Client: What is the target, and where does the binder sit?

Consultant: It is a DUF3006 domain-containing protein, or possibly one domain of it. The site combines a helical face with neighboring strands and loops rich in acidic residues.

Client: Here is the target sequence: MPIYTLDRIVDGKIAVLLLREEESIETTLSIDELPSKAKEGDLLKLTFTKNEQVANVNILKKDTDAAIKKATSLLEKIKKKNHPTNL

And the starting minibinder: SLEEEREAAIEEAMSRIETAVDEVLNAKSDAEFARKQFNLDNAAAEAYKVSPDFKGLLRGLRQLRYALNLASYSLSEMKDYLDRFIKEELQ

Predicted starting complex, target first:
Amino acid sequence: MPIYTLDRIVDGKIAVLLLREEESIETTLSIDELPSKAKEGDLLKLTFTKNEQVANVNILKKDTDAAIKKATSLLEKIKKKNHPTNL
Amino acid sequence: SLEEEREAAIEEAMSRIETAVDEVLNAKSDAEFARKQFNLDNAAAEAYKVSPDFKGLLRGLRQLRYALNLASYSLSEMKDYLDRFIKEELQ
């Protein structure tokens, strides 16, 4: 089951998606094919037609919430590691 | 030899990353920061093509970008987060 991360939007028109299991693999979509509330960092499930055209794009809310928590935890680790206790 | 050529490619990839880091840290506006941050991500992605050892750096840089986009940080705060991340990751 292919899951993608919405990595970036180029020129306000083109979404770049990363295959979650191998993030060196990029694919693109028109932003018109995304849910209107999709944001960079969201995890997406894509379904395809026989012609390998995108049929549906769904935001995986539970998985996205977990990924957001991991990303914000990175900021907290950065703060703690470089914040001396007794300065 | 092919091993020497691979090692040279890794050195070049690291040099490009270091240059891209310097450019992000010297950005003078939010728009410039964003452009330079994508350049840095691209440099890390190219490095990953040369060596799997860059996977952690690339993933961390992407996660940092997503996290910074979730809130309204100042330019100096964003630079500080990036600088601290890079120092930890590249030592």
């Amino acid at each position: 089951m292919p899951i993608y991360t919405l990595d970036r939007i180029v020129d306000g028109k083109i979404a770049v998606l990363l295959l979650r299991e191998e993030e060196s693999i990029e694919t693109t979509l028109s932003i018109d094919e995304l849910p209107s509330k999709a944001k960079e960092g969201d995890l997406l499930k894509l379904t395809f037609t026989k012609n390998e055209q995108v049929a549906n794009v769904n935001i995986l809310k539970k998985d996205t919430d977990a990924a957001i928590k991991k990303a914000t935890s990175l900021l907290e680790k950065i703060k703690k590691k470089n914040h001396p206790t007794n300065l | 030899s092919l091993e020497e050529e691979r090692e040279a490619a890794i050195e070049e990839a690291m040099s490009r990353i270091e240059t891209a880091v310097d450019e992000v840290l010297n950005a003078k506006s939010d728009a410039e920061f964003a452009r330079k941050q994508f350049n840095l991500d691209n440099a890390a992605a190219e490095a990953y093509k040369v060596s799997p050892d860059f996977k952690g750096l690339l993933r961390g840089l992407r996660q940092l970008r997503y996290a910074l986009n979730l809130a309204s940080y100042s330019l100096s705060e964003m630079k500080d987060y990036l600088d601290r991340f890079i120092k930890e990751e590249l030592q």

Consultant: Every structure and change in binding discussed here is predicted, not measured.

Client: If F38Y/R59I/F85E goes into the binder, is the complex more or less stable?

Consultant: Less stable, by prediction. In the starting design, F38 rests against target R8, F85 against target L74, and R59 pairs with target E23 while sitting near the like-charged K70. The variant has no reliable pose. Putting a charge beside L74 may hurt, but the mutations aren't separated.

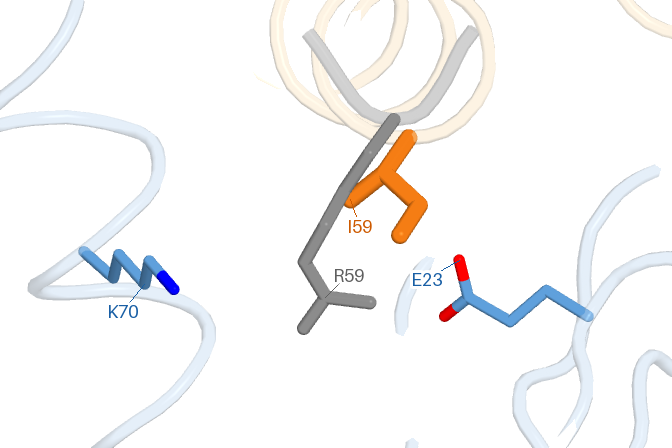
R59I overlaid on the earlier pose near target E23 and K70, with the old side chain gray, the new orange and target residues blue. Each close-up shows one of several predicted models, with close polar atoms joined by dashes; a bond that most other predictions lack is treated as absent in the text.

Client: With F38L/R84T, is binding tightened or loosened?

Consultant: Tightened, the prediction says, so this becomes the running best. Leucine keeps the contact with target R8. Threonine still touches target I78 and hydrogen-bonds to N82, where arginine only packed. Either mutation could be responsible.

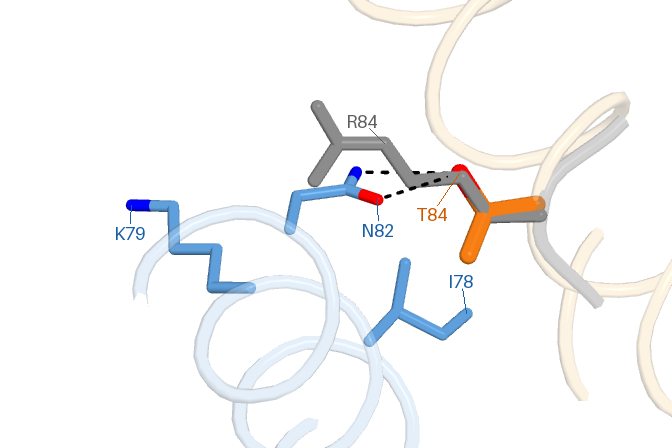
R84T beside target I78, K79 and N82.

Client: Is the R65L/D80Y/E88D variant worse at binding than the running best?

Consultant: Yes, it is predicted to be far worse, with no dependable pose. Binder R65 forms salt bridges with target D7 and E40 and a hydrogen bond to the D7 backbone, which a leucine side chain cannot do. Shortening E88 may also strain its pairing with target K81, while D80 only grazes target N82.

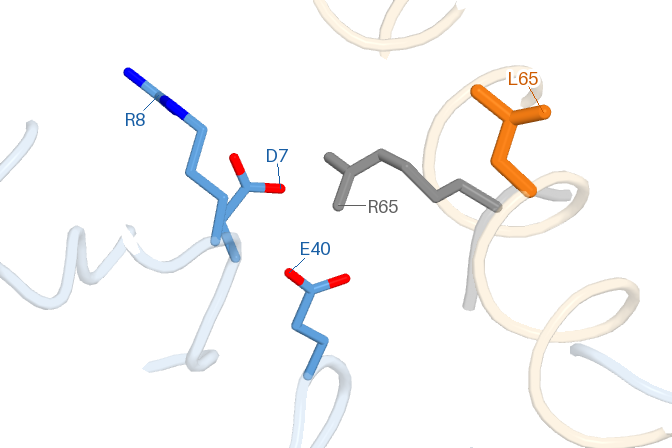
R65L overlaid on the earlier pose near target D7, R8 and E40.

Client: Up, down or flat: how does A71L affect binding?

Consultant: Down, as modelled. Binder A71, in a loop, has no consistent target contact, whereas leucine reaches the target's own A71. That added contact doesn't explain the loss; perhaps the loop accommodates bulk poorly.

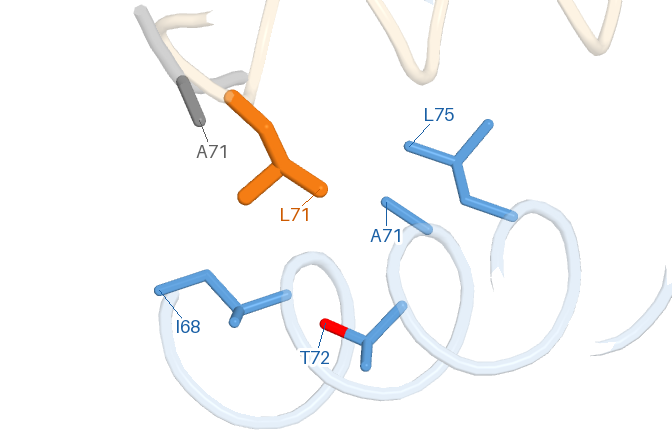
Binder A71L beside target I68, A71, T72 and L75.

Client: Could R62F give the binder a tighter hold?

Consultant: No, a much looser hold is expected. Binder R62 lies against target L18 and forms a salt bridge with D7. Phenylalanine offers a nonpolar surface but no charge, and no convincing pose emerges. The acidic surroundings probably call for a positive tip.

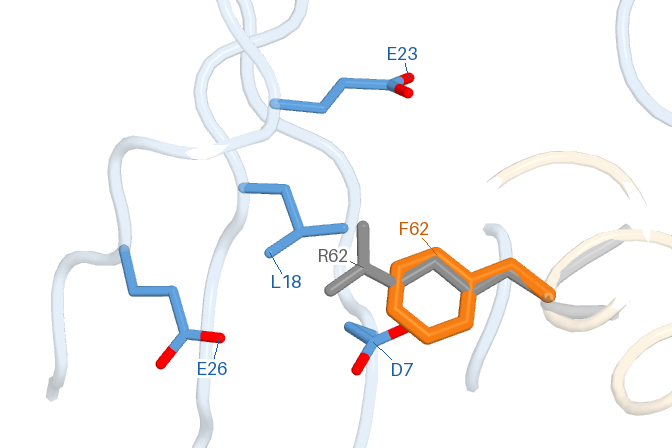
R62F overlaid on the earlier pose near target D7, L18, E23 and E26.

Client: Would Y66L/T84R make the complex more or less stable?

Consultant: Less stable, in the model. Binder Y66 covers target T5, D7, E40 and G41 and hydrogen-bonds to D7; leucine turns to target I68 and A71 instead. R84 packs against target I78 and N82 without threonine's hydrogen bond. Binder R62 gains a bond to the target E23 backbone and Q63 meets target A71, but R62 loses target D7, and R65 and N69 lose target E40. Those polar losses may outweigh the gains.

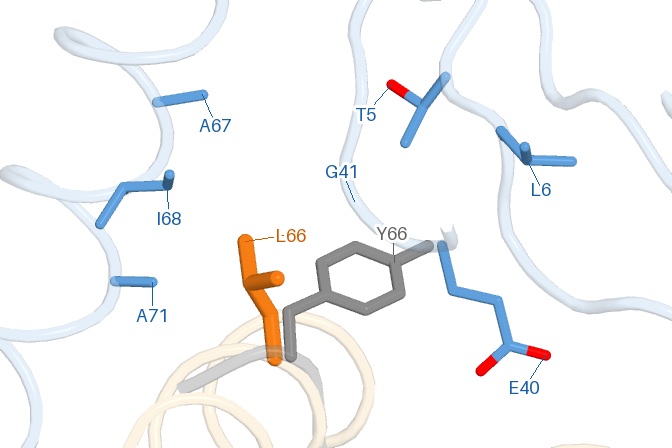
Y66L among target T5, E40, G41, I68 and A71.

Client: Does Y81K tighten or loosen binding?

Consultant: It loosens it sharply, by the look of the prediction, leaving no trustworthy pose. Binder Y81 lies across target L75, I78 and K79. Lysine gives up that broad ring and brings a positive charge toward K79, both plausible costs.

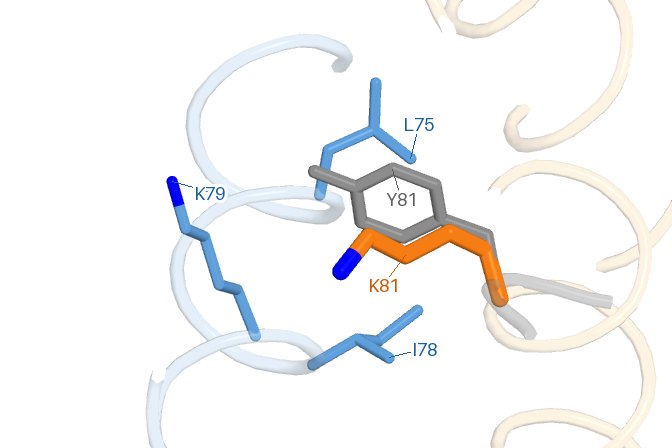
Y81K beside target L75, I78 and K79.

Client: Is L64K/R65Q worse than the running best?

Consultant: Yes, far worse in the computation, which cannot place the binder with confidence. Glutamine can hydrogen-bond but cannot replace R65's salt bridges to target D7 and E40. Binder L64 only brushes target L74, L75 and I78, yet a charge there would face nonpolar neighbors. Either could be costly.

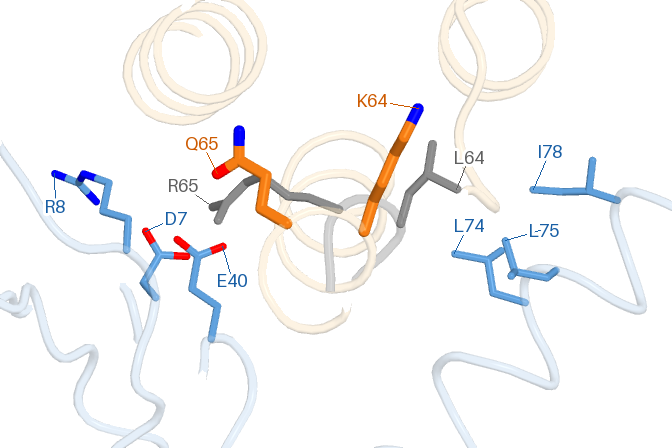
R65Q and L64K overlaid on the earlier pose near target D7, E40, L74, L75 and I78.

Client: Up, down or flat for G60I/R62I?

Consultant: Far down, by prediction, and the pose is uncertain. Isoleucine at 62 cannot pair with target D7, echoing R62F. Binder G60 just skims target L74, and a branched side chain might crowd that spot, though its share is unknown.

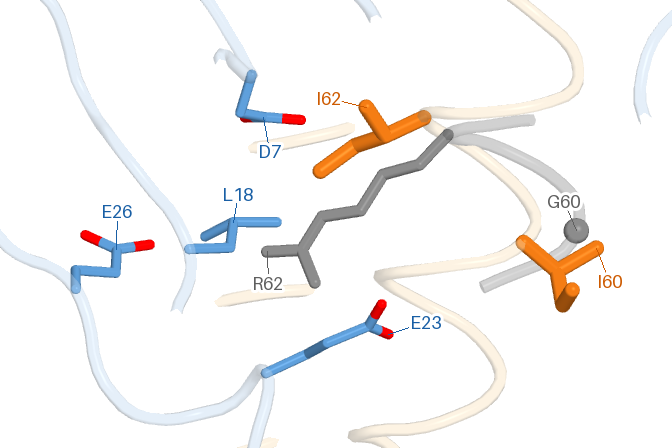
R62I and G60I overlaid on the earlier pose near target D7, L18, E23 and E26.

Client: Could D80I/T84R strengthen the hold?

Consultant: Yes, a much tighter hold is predicted, making this the running best. D80 grazes target N82, while I80 makes no lasting contact. R84 trades threonine's bond to N82 for hydrogen bonds to target H83 and the backbone of I78 and K79, and packs against I78 and H83. Binder Y73 now packs against and bonds to target K79, and Q63 meets target A71. Arginine also occupies 84 in the starting design and in Y66L/T84R, so context seems to matter: removing the nearby aspartate may free it to reach the target.

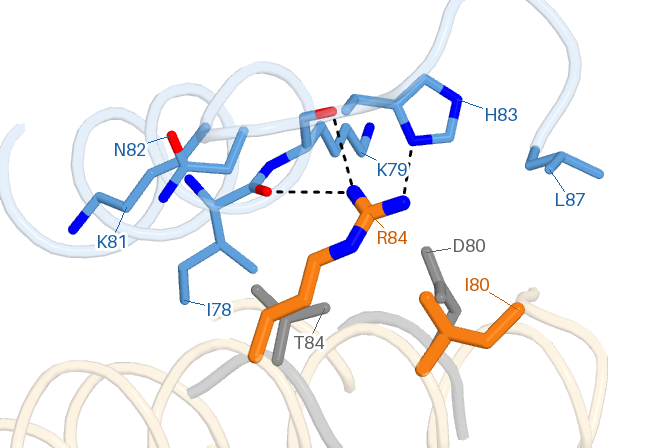
T84R and D80I near target I78, K79, N82 and H83.

Client: With Y48K/Y81A/R84A in the binder, is the complex more or less stable?

Consultant: Much less stable, as computed, with no credible pose. The alanines remove Y81's cover over target L75, I78 and K79 and R84's hydrogen bonds, while lysine replaces the ring resting on target S24. Losing Y81 fits the Y81K result, but all three may contribute.

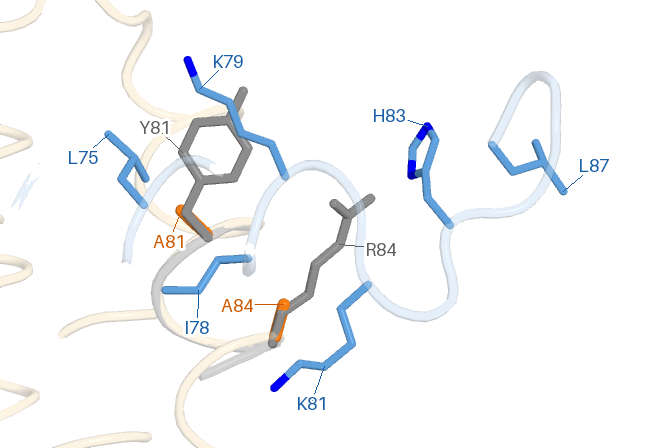
R84A and Y81A overlaid on the earlier pose near target L75, I78, K79 and H83.

Client: With Y48W/Y66A, is binding tightened or loosened?

Consultant: Greatly loosened, judging by the prediction, and no pose is well supported. Alanine probably leaves a gap where Y66 covers target T5, D7, E40 and G41, and it cannot bond to D7. Tryptophan may also fit poorly against target S24.

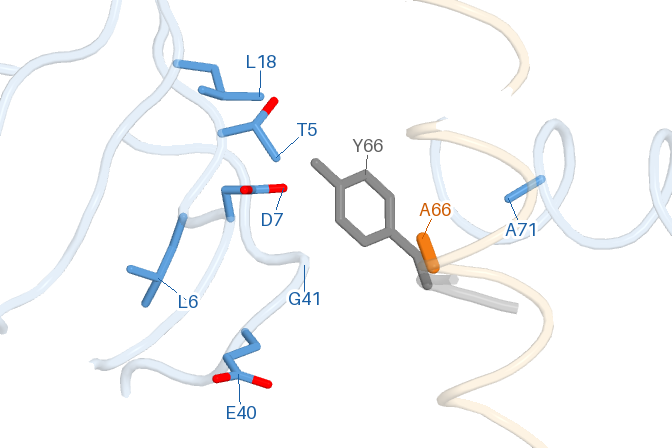
Y66A among target T5, D7, E40 and G41.

Client: Is the A45L variant worse than the running best?

Consultant: No, it is predicted to be better and becomes the running best. Binder A45 makes no regular target contact, but leucine reaches target S24, and nearby binder Y48 regains a hydrogen bond to target E22. The longer side chain appears to fill spare room beside this loop.

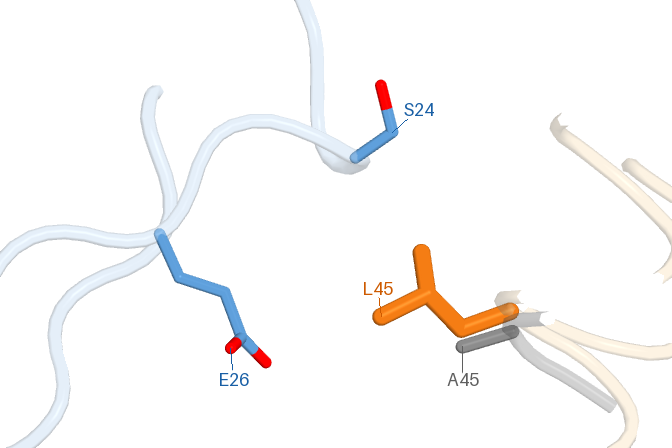
A45L beside target S24 and E26.

Client: Is binding up, down or flat with N69Y/F85V?

Consultant: Steeply down in the model, without a reliable pose. Binder N69 hydrogen-bonds to target E40, and F85 rests on target L74 and I78. Tyrosine may be too bulky for the first spot, or valine too short for the second.

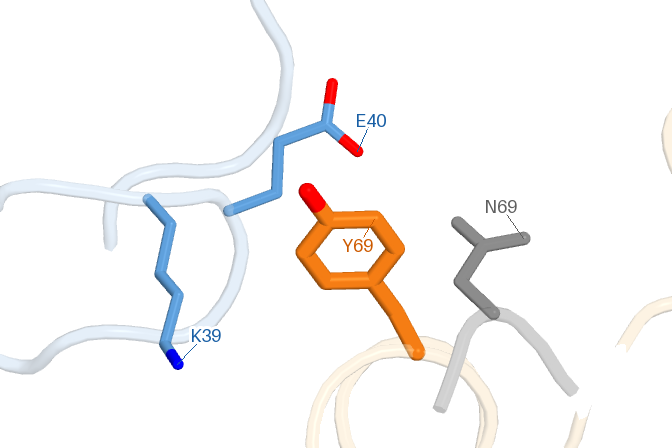
N69Y beside target K39 and E40.

Client: Could R62G/Y66R/L68N improve the grip?

Consultant: No, a far looser grip is expected, and the binder's placement is unclear. Glycine erases R62's salt bridges to target D7 and E26, its bond to the E23 backbone and its packing on L18. Arginine replaces the ring over target G41, and asparagine puts a polar group where binder L68 meets target L75. Blame can't be divided among them.

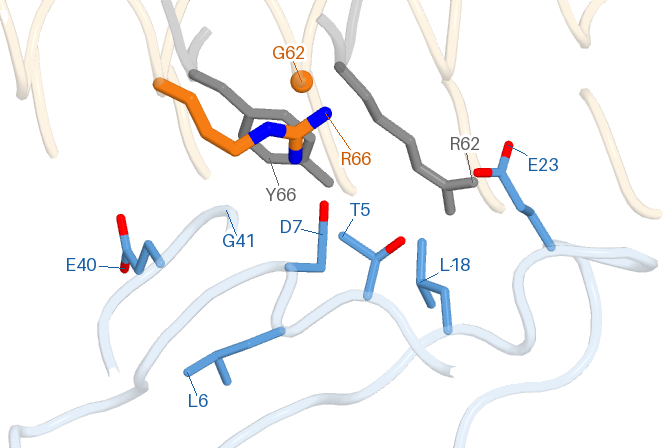
Y66R and R62G near target D7, L18, E23, E40 and G41.

Client: Would E32D/R59T/Y66L leave the complex more or less stable?

Consultant: More stable, by prediction, so it is carried forward. Position 32 stays clear of the target. T59 only grazes target E23, giving up arginine's salt bridge. L66 drops tyrosine's bond to target D7 and packs against target G41 and A71. Binder L70 picks up target I68, although N69 loses target E40 and R65 approaches the like-charged target R8. These contacts don't clearly explain the gain, and since Y66L also appears in a design that fares worse, it can't be credited alone.

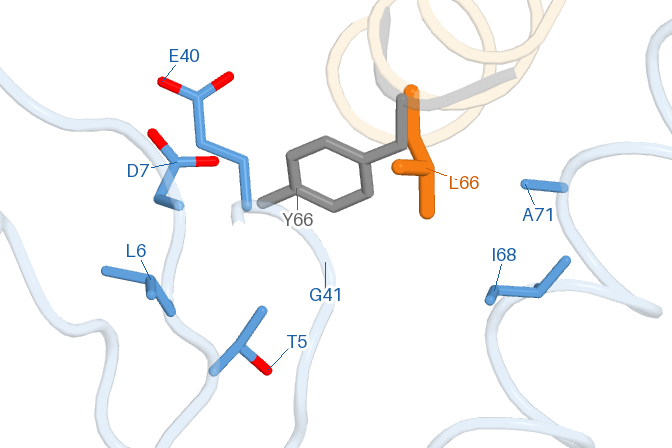
Y66L among target D7, E40, G41, I68 and A71.

Client: Which design is best overall?

Consultant: That last one, which is predicted to bind far better than the start, with a confidently modelled interface. It carries E32D/F38L/A45L/R59T/Y66L/D80I, and position 84 is back to arginine.

Its sequence: SLEEEREAAIEEAMSRIETAVDEVLNAKSDADFARKQLNLDNAALEAYKVSPDFKGLLTGLRQLRLALNLASYSLSEMKIYLDRFIKEELQ

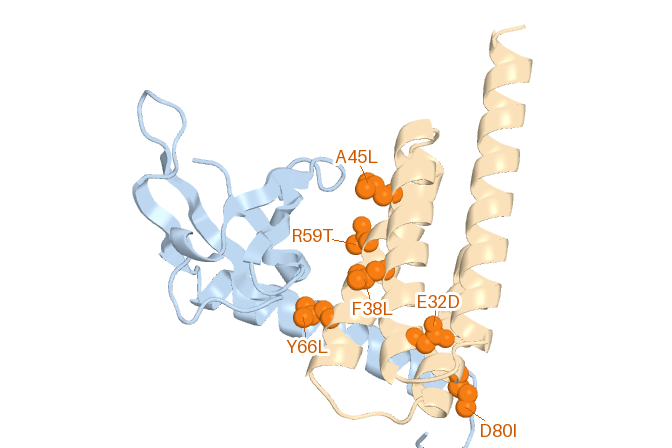
The final complex, with the target pale blue, the binder pale orange and side chains that differ from the start as orange spheres.

Client: So what does this target want from a binder?

Consultant: On the target's helical face, the predictions favor nonpolar cover for I68, A71, L75 and I78, supplied by binder A67, L68, L70, Y81 and F85. The case for the ring at 81 is clearest, since Y81K is tested alone. Toward the helix end, they favor R84 bonding to the target backbone, combined with I80, while binder Y73 and E88 engage target K79 and K81.

On the acidic side, they favor arginine at binder 62 and 65, which finish paired with target E26 and D7 respectively. Every design replacing either fares far worse, though only 62 is tested alone. Leucine suits 45, against target S24, with Y48 bonding to target E22. Position 66 accepts tyrosine or, in some backgrounds, leucine, and the bonds from binder 59 and 69 to target E23 and E40 appear dispensable.

The predictions argue against uncharged residues at 62 and 65, lysine at 81 and leucine at binder 71. More tentatively, because those mutations come in combinations, they discourage shrinking 66 to alanine or placing small or polar side chains against the target's nonpolar helical face.